The surface this nanobody covers is a patch of helices, strands and loops, where greasy side chains mingle with charged ones. It belongs to the IIA component of a fructose-subfamily PTS system from Enterococcus.

Target sequence: MITEEYIFVDSLLKNKAEALSFLAKESKRQGDATNVSEVEAAFILREEQGSTGMMDGFAIPHAKSSVIRRPFISVIKLREAIDWDSLDGQKIHTIIAMFIPENEAGTTHLTILSQVARMLMKEEFKKAIQAATSKTAVLQAMNQYLEGN

Starting nanobody: DVQLVESGGGLVQAGGSLRVSCAASGRLSSNNIMGWFRQAPGKEREFVAAIDWSSGNTYYADSVKGRFTISRDSAKNTVYLQMNSLKPEDTAVYYCAAMDIPGDDGSSPFGLTTYWGQGTQVTVSS

Nothing here has been made or tested in a lab; structures and binding outcomes alike are computed. Each variant is compared with the reference, the best design up to that point. Numbering runs sequentially along each chain, with no antibody scheme, and residues belong to the nanobody unless marked as the target's.

What do Asn31Asp and Met99Leu do together? In CDR1, Asn31 hydrogen-bonds to target Ser114 and Arg118, while Met99 in CDR3 rests against target Met121.

Prediction: The modelled interaction is essentially unchanged, and the starting design remains the reference. Asp31 keeps the serine bond and forms a salt bridge with the arginine, while Leu99 shifts to target Met54. Gains and losses may simply cancel.

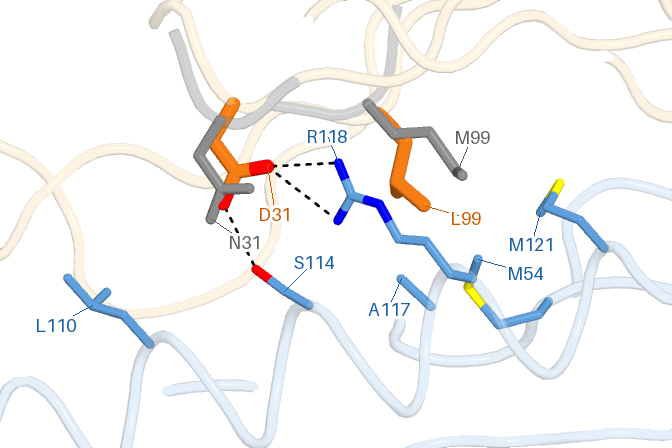
Asn31Asp and Met99Leu near target Met54, Ser114, Arg118 and Met121, with old side chains gray, new ones orange and target residues blue. In every panel, a dashed line is a polar contact in that particular model; the text counts only contacts that most of the models share.

How about Asp52Tyr with Asp104Ala? Asp52 in CDR2 lies against target Arg118 in a salt bridge, and Asp104 in CDR3 contacts target Ala105.

Prediction: The pair is predicted to weaken binding sharply, leaving no reliable bound structure. Tyrosine cannot supply the negative charge that paired with the arginine, a plausible cause, though either mutation could contribute.

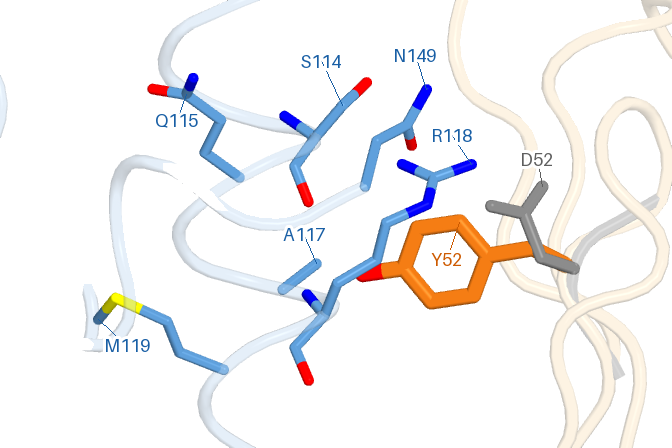
Asp52Tyr, overlaid on the reference pose, near target Ser114 and Arg118.

What follows from Ile33Gly, Asp52Glu, Ile101Glu and Asp104Thr? Ile33 in CDR1 joins Asp52 against target Arg118, and Asp104 meets target Ala105. Ile101 in CDR3 nestles among target His109, Leu110, Leu113 and Ser114.

Prediction: This variant badly underperforms in silico and has no dependable pose. Putting a charge among leucines is probably costly, as is stripping away Ile33's side chain, but the effects cannot be separated.

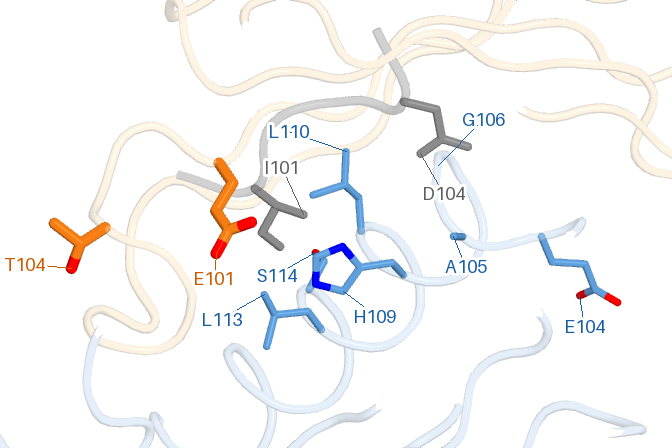
Ile101Glu and Asp104Thr near target Ala105, His109, Leu110 and Leu113.

Next, what of Pro102Leu, Asp104Lys and Gly111Leu, all in CDR3? Pro102 grazes target His109 and Leu110, Asp104 contacts target Ala105, and Gly111 skims target Arg46, His62, His109 and Leu113.

Prediction: The modelled interaction gets weaker. The new side chains only brush the target, while Ile101 loses target Leu110, Phe110 loses target Ala63, and framework Phe47 loses target Met55. Replacing proline and glycine may disturb the loop's shape.

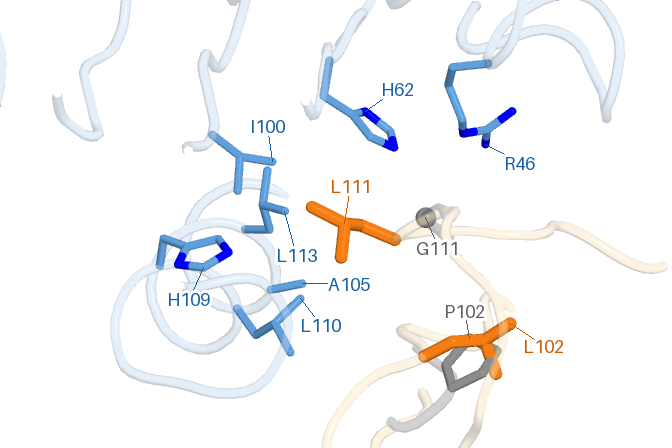
Gly111Leu and Pro102Leu near target His62, His109, Leu110 and Leu113.

Where do Asp52Glu, Asn57Ile, Ile101Val and Leu112Arg lead? Asp52 pairs with target Arg118, and Ile101 sits by target Leu110 and Leu113. Asn57 in CDR2 hydrogen-bonds to the backbone of target Asn149, and Leu112 in CDR3 bonds through its own backbone to target Arg46.

Prediction: They are predicted to weaken binding greatly, and no trustworthy pose emerges. Glutamate keeps the charge but may reach too far, and Arg112 could repel target Arg46. Neither explanation is tested alone.

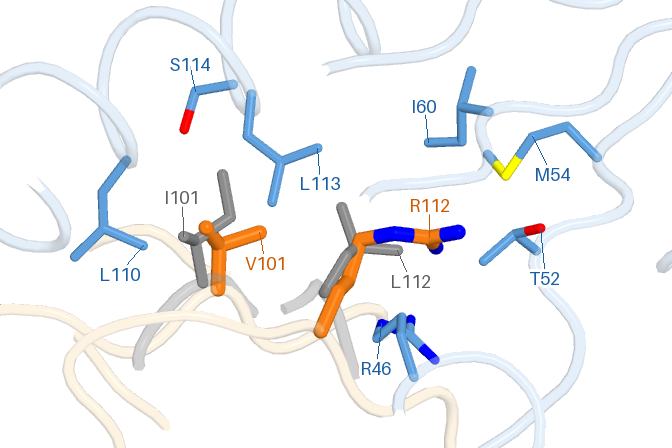
Leu112Arg and Ile101Val near target Arg46, Ile60, Leu110 and Leu113.

What happens with Phe110Ile and Leu112Gln? Both original CDR3 residues make backbone hydrogen bonds to target Arg46, and the Phe110 ring sits among target His62, Ala63, Lys64, Ile100 and His109.

Prediction: The variant underperforms in silico. Gln112 adds a hydrogen bond to target Arg46 and contact with target Leu113, but Ile110 lets go of target Ala63 and Arg46. A branched side chain probably fills this pocket less well than a flat ring.

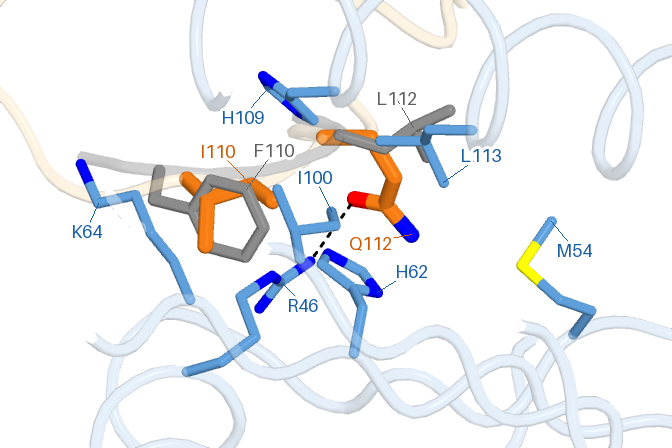
Phe110Ile and Leu112Gln near target Arg46, His62, Ile100 and Leu113.

How do Ser54Asn, Pro109Ser and Phe110Ser fare? Ser54 in CDR2 brushes target Arg118, Pro109 in CDR3 brushes target Gln49, and Phe110 occupies its pocket.

Prediction: Together they are predicted to weaken binding. Asn54 and Ser109 find no lasting partner, and Ser110 makes just a backbone hydrogen bond to target His109. Asn31 also loses target Ser114, and Ile101 loses target Leu110. The vacated pocket is the likeliest cause.

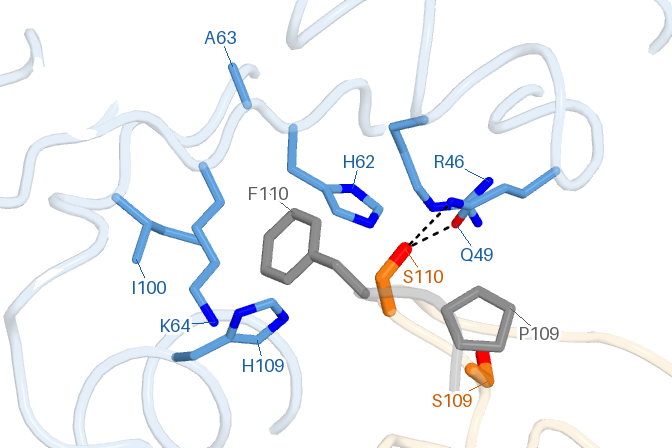
Phe110Ser and Pro109Ser near target Gln49, His62, Ile100 and His109.

And Met99Gln with Phe110Thr? The methionine leans on target Met121, and the phenylalanine lies between target His62, Ile100 and their neighbors.

Prediction: The modelled interaction gets much weaker, with no convincing bound arrangement. Both mutations put polar groups where hydrophobic ones touched the target, which likely sacrifices packing at both sites.

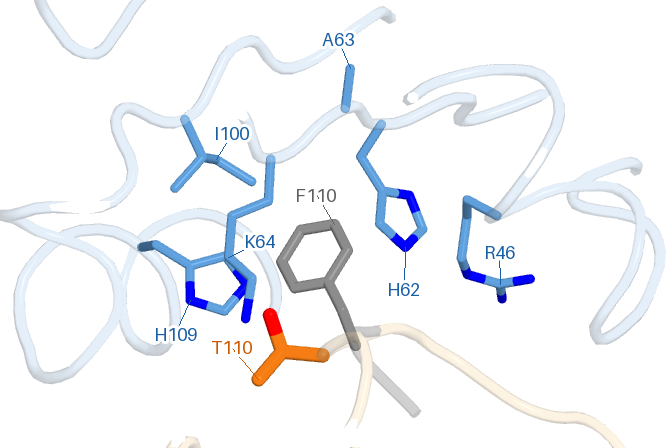
Phe110Thr near target His62, Ala63, Lys64, Ile100 and His109.

What comes of Ile101Met and Leu112Val? Ile101 contacts target His109, Leu110, Leu113 and Ser114, while Leu112's backbone bonds to target Arg46.

Prediction: This pair underperforms in silico. Val112 keeps the bond and meets target Leu113, and Phe110 gains packing against target Arg46. Met101, however, settles against target Ser114 and Ala117, away from the leucines, suggesting that shape matters here as well as greasiness.

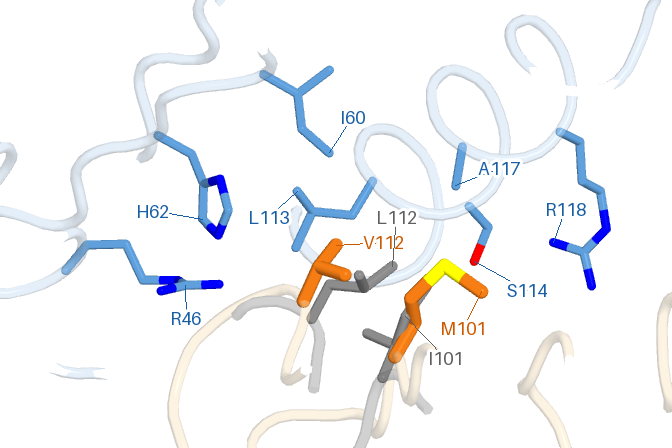
Leu112Val and Ile101Met near target Arg46, Leu113, Ser114 and Ala117.

What about Ser54Ile, Ser55Asp and Thr114Val? Ser54 grazes target Arg118, while Ser55 in CDR2 and Thr114 in CDR3 have no stable partner.

Prediction: The modelled interaction gets stronger, and this variant becomes the reference. Val114 now meets target Leu87, whereas Ile54 still only grazes the arginine and Asp55 makes no lasting contact. Swapping threonine's hydroxyl for a methyl beside a leucine may explain the gain, though that mutation is not isolated.

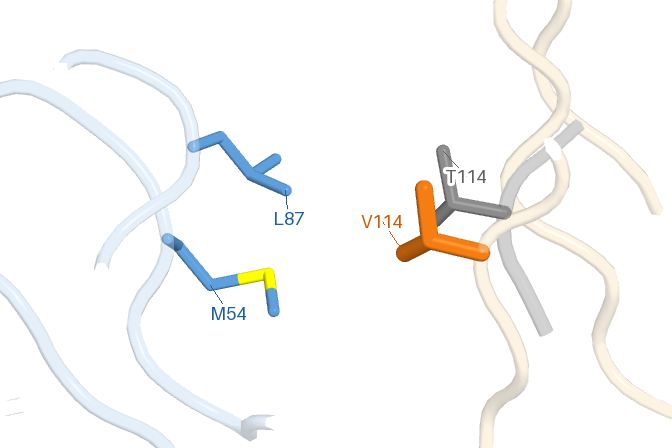
Thr114Val near target Met54 and Leu87.

How does CDR3 respond to Pro102Val and Gly103Arg? Both original residues make only glancing contact with target Leu110.

Prediction: The mutations are predicted to weaken binding. Arg103 lies against that leucine, and Val102 still just skims it. The contacts do not explain the decline; altered loop geometry might.

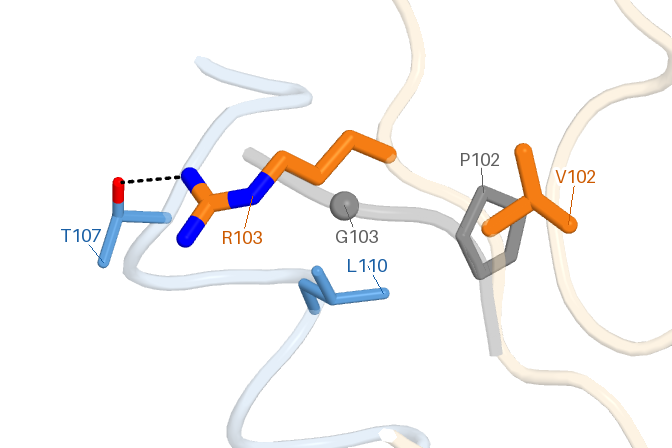
Gly103Arg and Pro102Val near target Thr107 and Leu110.

What is the effect of Met99Trp, Gly106Asp, Pro109Ser and Thr113Phe, all in CDR3? In the current reference, Met99 brushes target Met54 and Ala117, Thr113 brushes target Arg46, and Gly106 and Pro109 lack steady contacts.

Prediction: The variant outperforms the reference in silico and replaces it. Trp99 spans target Met55, Leu87 and Met121, and Phe113 lies against target Arg46 and Gln49. Elsewhere, Ile33 gains target Ala117, framework Phe37 gains target Met55, and Tyr59 in CDR2 gains target Lys122. Asp106 and Ser109 remain unengaged, so the broad rings are the likely contributors.

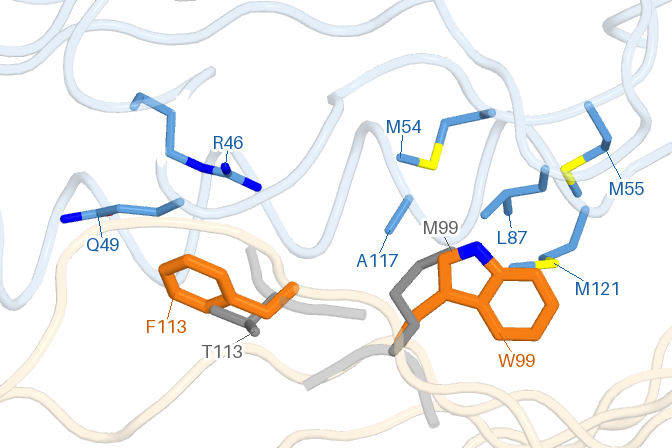
Met99Trp and Thr113Phe near target Arg46, Gln49, Met55, Leu87 and Met121.

What if Trp99Leu is combined with Phe110Gly? Trp99 covers target Met55, Leu87 and Met121, and Phe110 fills the pocket by target His62.

Prediction: The modelled interaction gets far weaker. Leu99 merely skims target Met54 and Met121, and Gly110 skims target His109. Leu112 also loses its packing against target Ile60 and Ala117 and its backbone bond to target His62. Removing both rings probably leaves CDR3 poorly anchored.

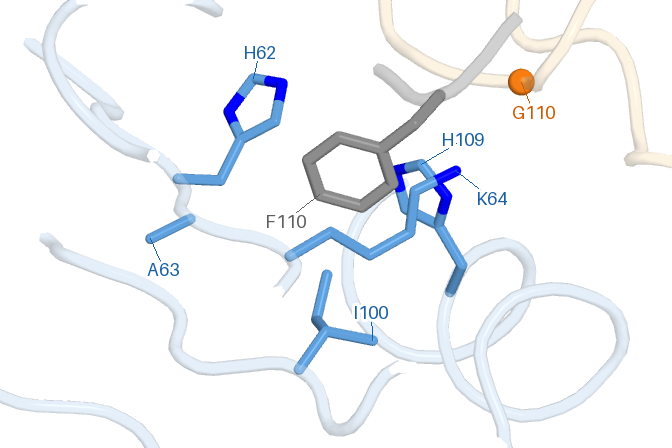
Phe110Gly near target His62, Ala63, Lys64, Ile100 and His109.

What do Asn32Ile and Ser107Asp bring? Asn32 in CDR1 lightly touches target Arg118, and Ser107 in CDR3 has no consistent partner.

Prediction: They are predicted to strengthen binding, giving a new reference. Ile32 presses against target Ser114 and Arg118, while Asp107 stays unpaired. Ile54 now packs against that arginine, Asp55 forms a salt bridge with it, and Leu112 reaches target Leu113. Asn31 loses target Ser114 and Phe47 loses target Met121, but framework Asp62 escapes a like-charge encounter with target Glu123. Enclosing the arginine more fully may account for the gain.

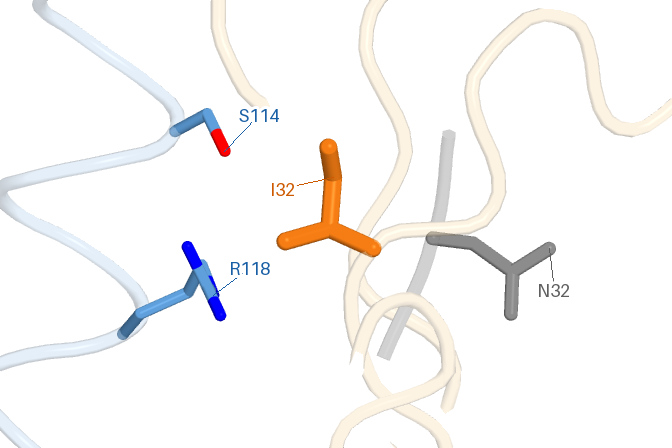
Asn32Ile near target Ser114 and Arg118.

How do Asp52Trp, Asp55Tyr and Phe110Asp play out? Both aspartates form salt bridges with target Arg118, and Phe110 sits in its pocket.

Prediction: The variant underperforms severely in silico, with no credible pose. It removes the arginine's acidic partners and puts a charge where a ring fitted, and either change could be responsible.

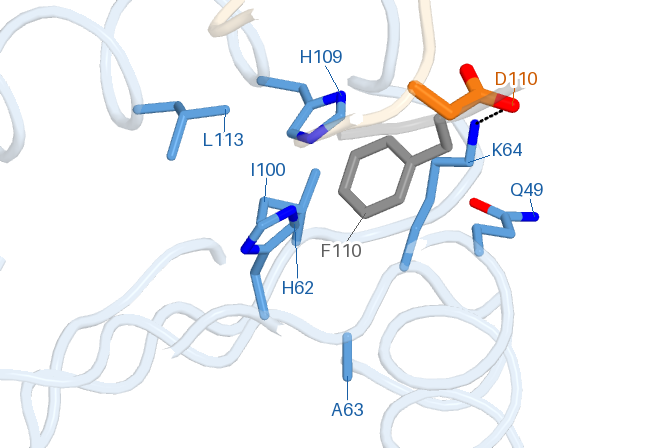
Phe110Asp near target His62, Lys64, Ile100 and His109.

The best design overall carries Asn32Ile, Ser54Ile, Ser55Asp, Met99Trp, Gly106Asp, Ser107Asp, Pro109Ser, Thr113Phe and Thr114Val. It far outperforms the starting nanobody in silico, and its interface is modelled with confidence.

Final nanobody: DVQLVESGGGLVQAGGSLRVSCAASGRLSSNIIMGWFRQAPGKEREFVAAIDWIDGNTYYADSVKGRFTISRDSAKNTVYLQMNSLKPEDTAVYYCAAWDIPGDDDDSSFGLFVYWGQGTQVTVSS

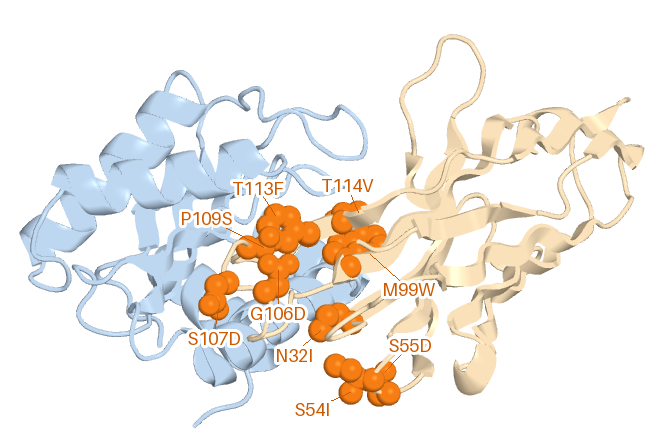
The final complex, with the target pale blue, the nanobody pale orange and side chains that differ from the start as orange spheres.

So what does this target want? The predictions favor surrounding target Arg118 with aspartates at 52 and 55 for its charged tip and isoleucines at 32, 33 and 54 for packing. They favor hydrophobic cover over target Met54, Met55, Leu87 and Met121, shared among Trp99, Val114, Tyr59 and framework Phe37, Phe47 and Trp116. The rest of CDR3 supplies Ile101 against target Leu110 and Leu113, the Phe110 ring in the pocket by target His62, Leu112's backbone bonds to target Arg46 and His62, and Phe113 over target Arg46 and Gln49.

The predictions argue against replacing Asp52, Ile101 or Phe110, even with similar residues, and against disturbing Pro102 and the glycines at 103 and 111. Since mutations always come in groups, the case is strongest at Asp52, Ile101 and Phe110, where every variant that changes them underperforms in silico.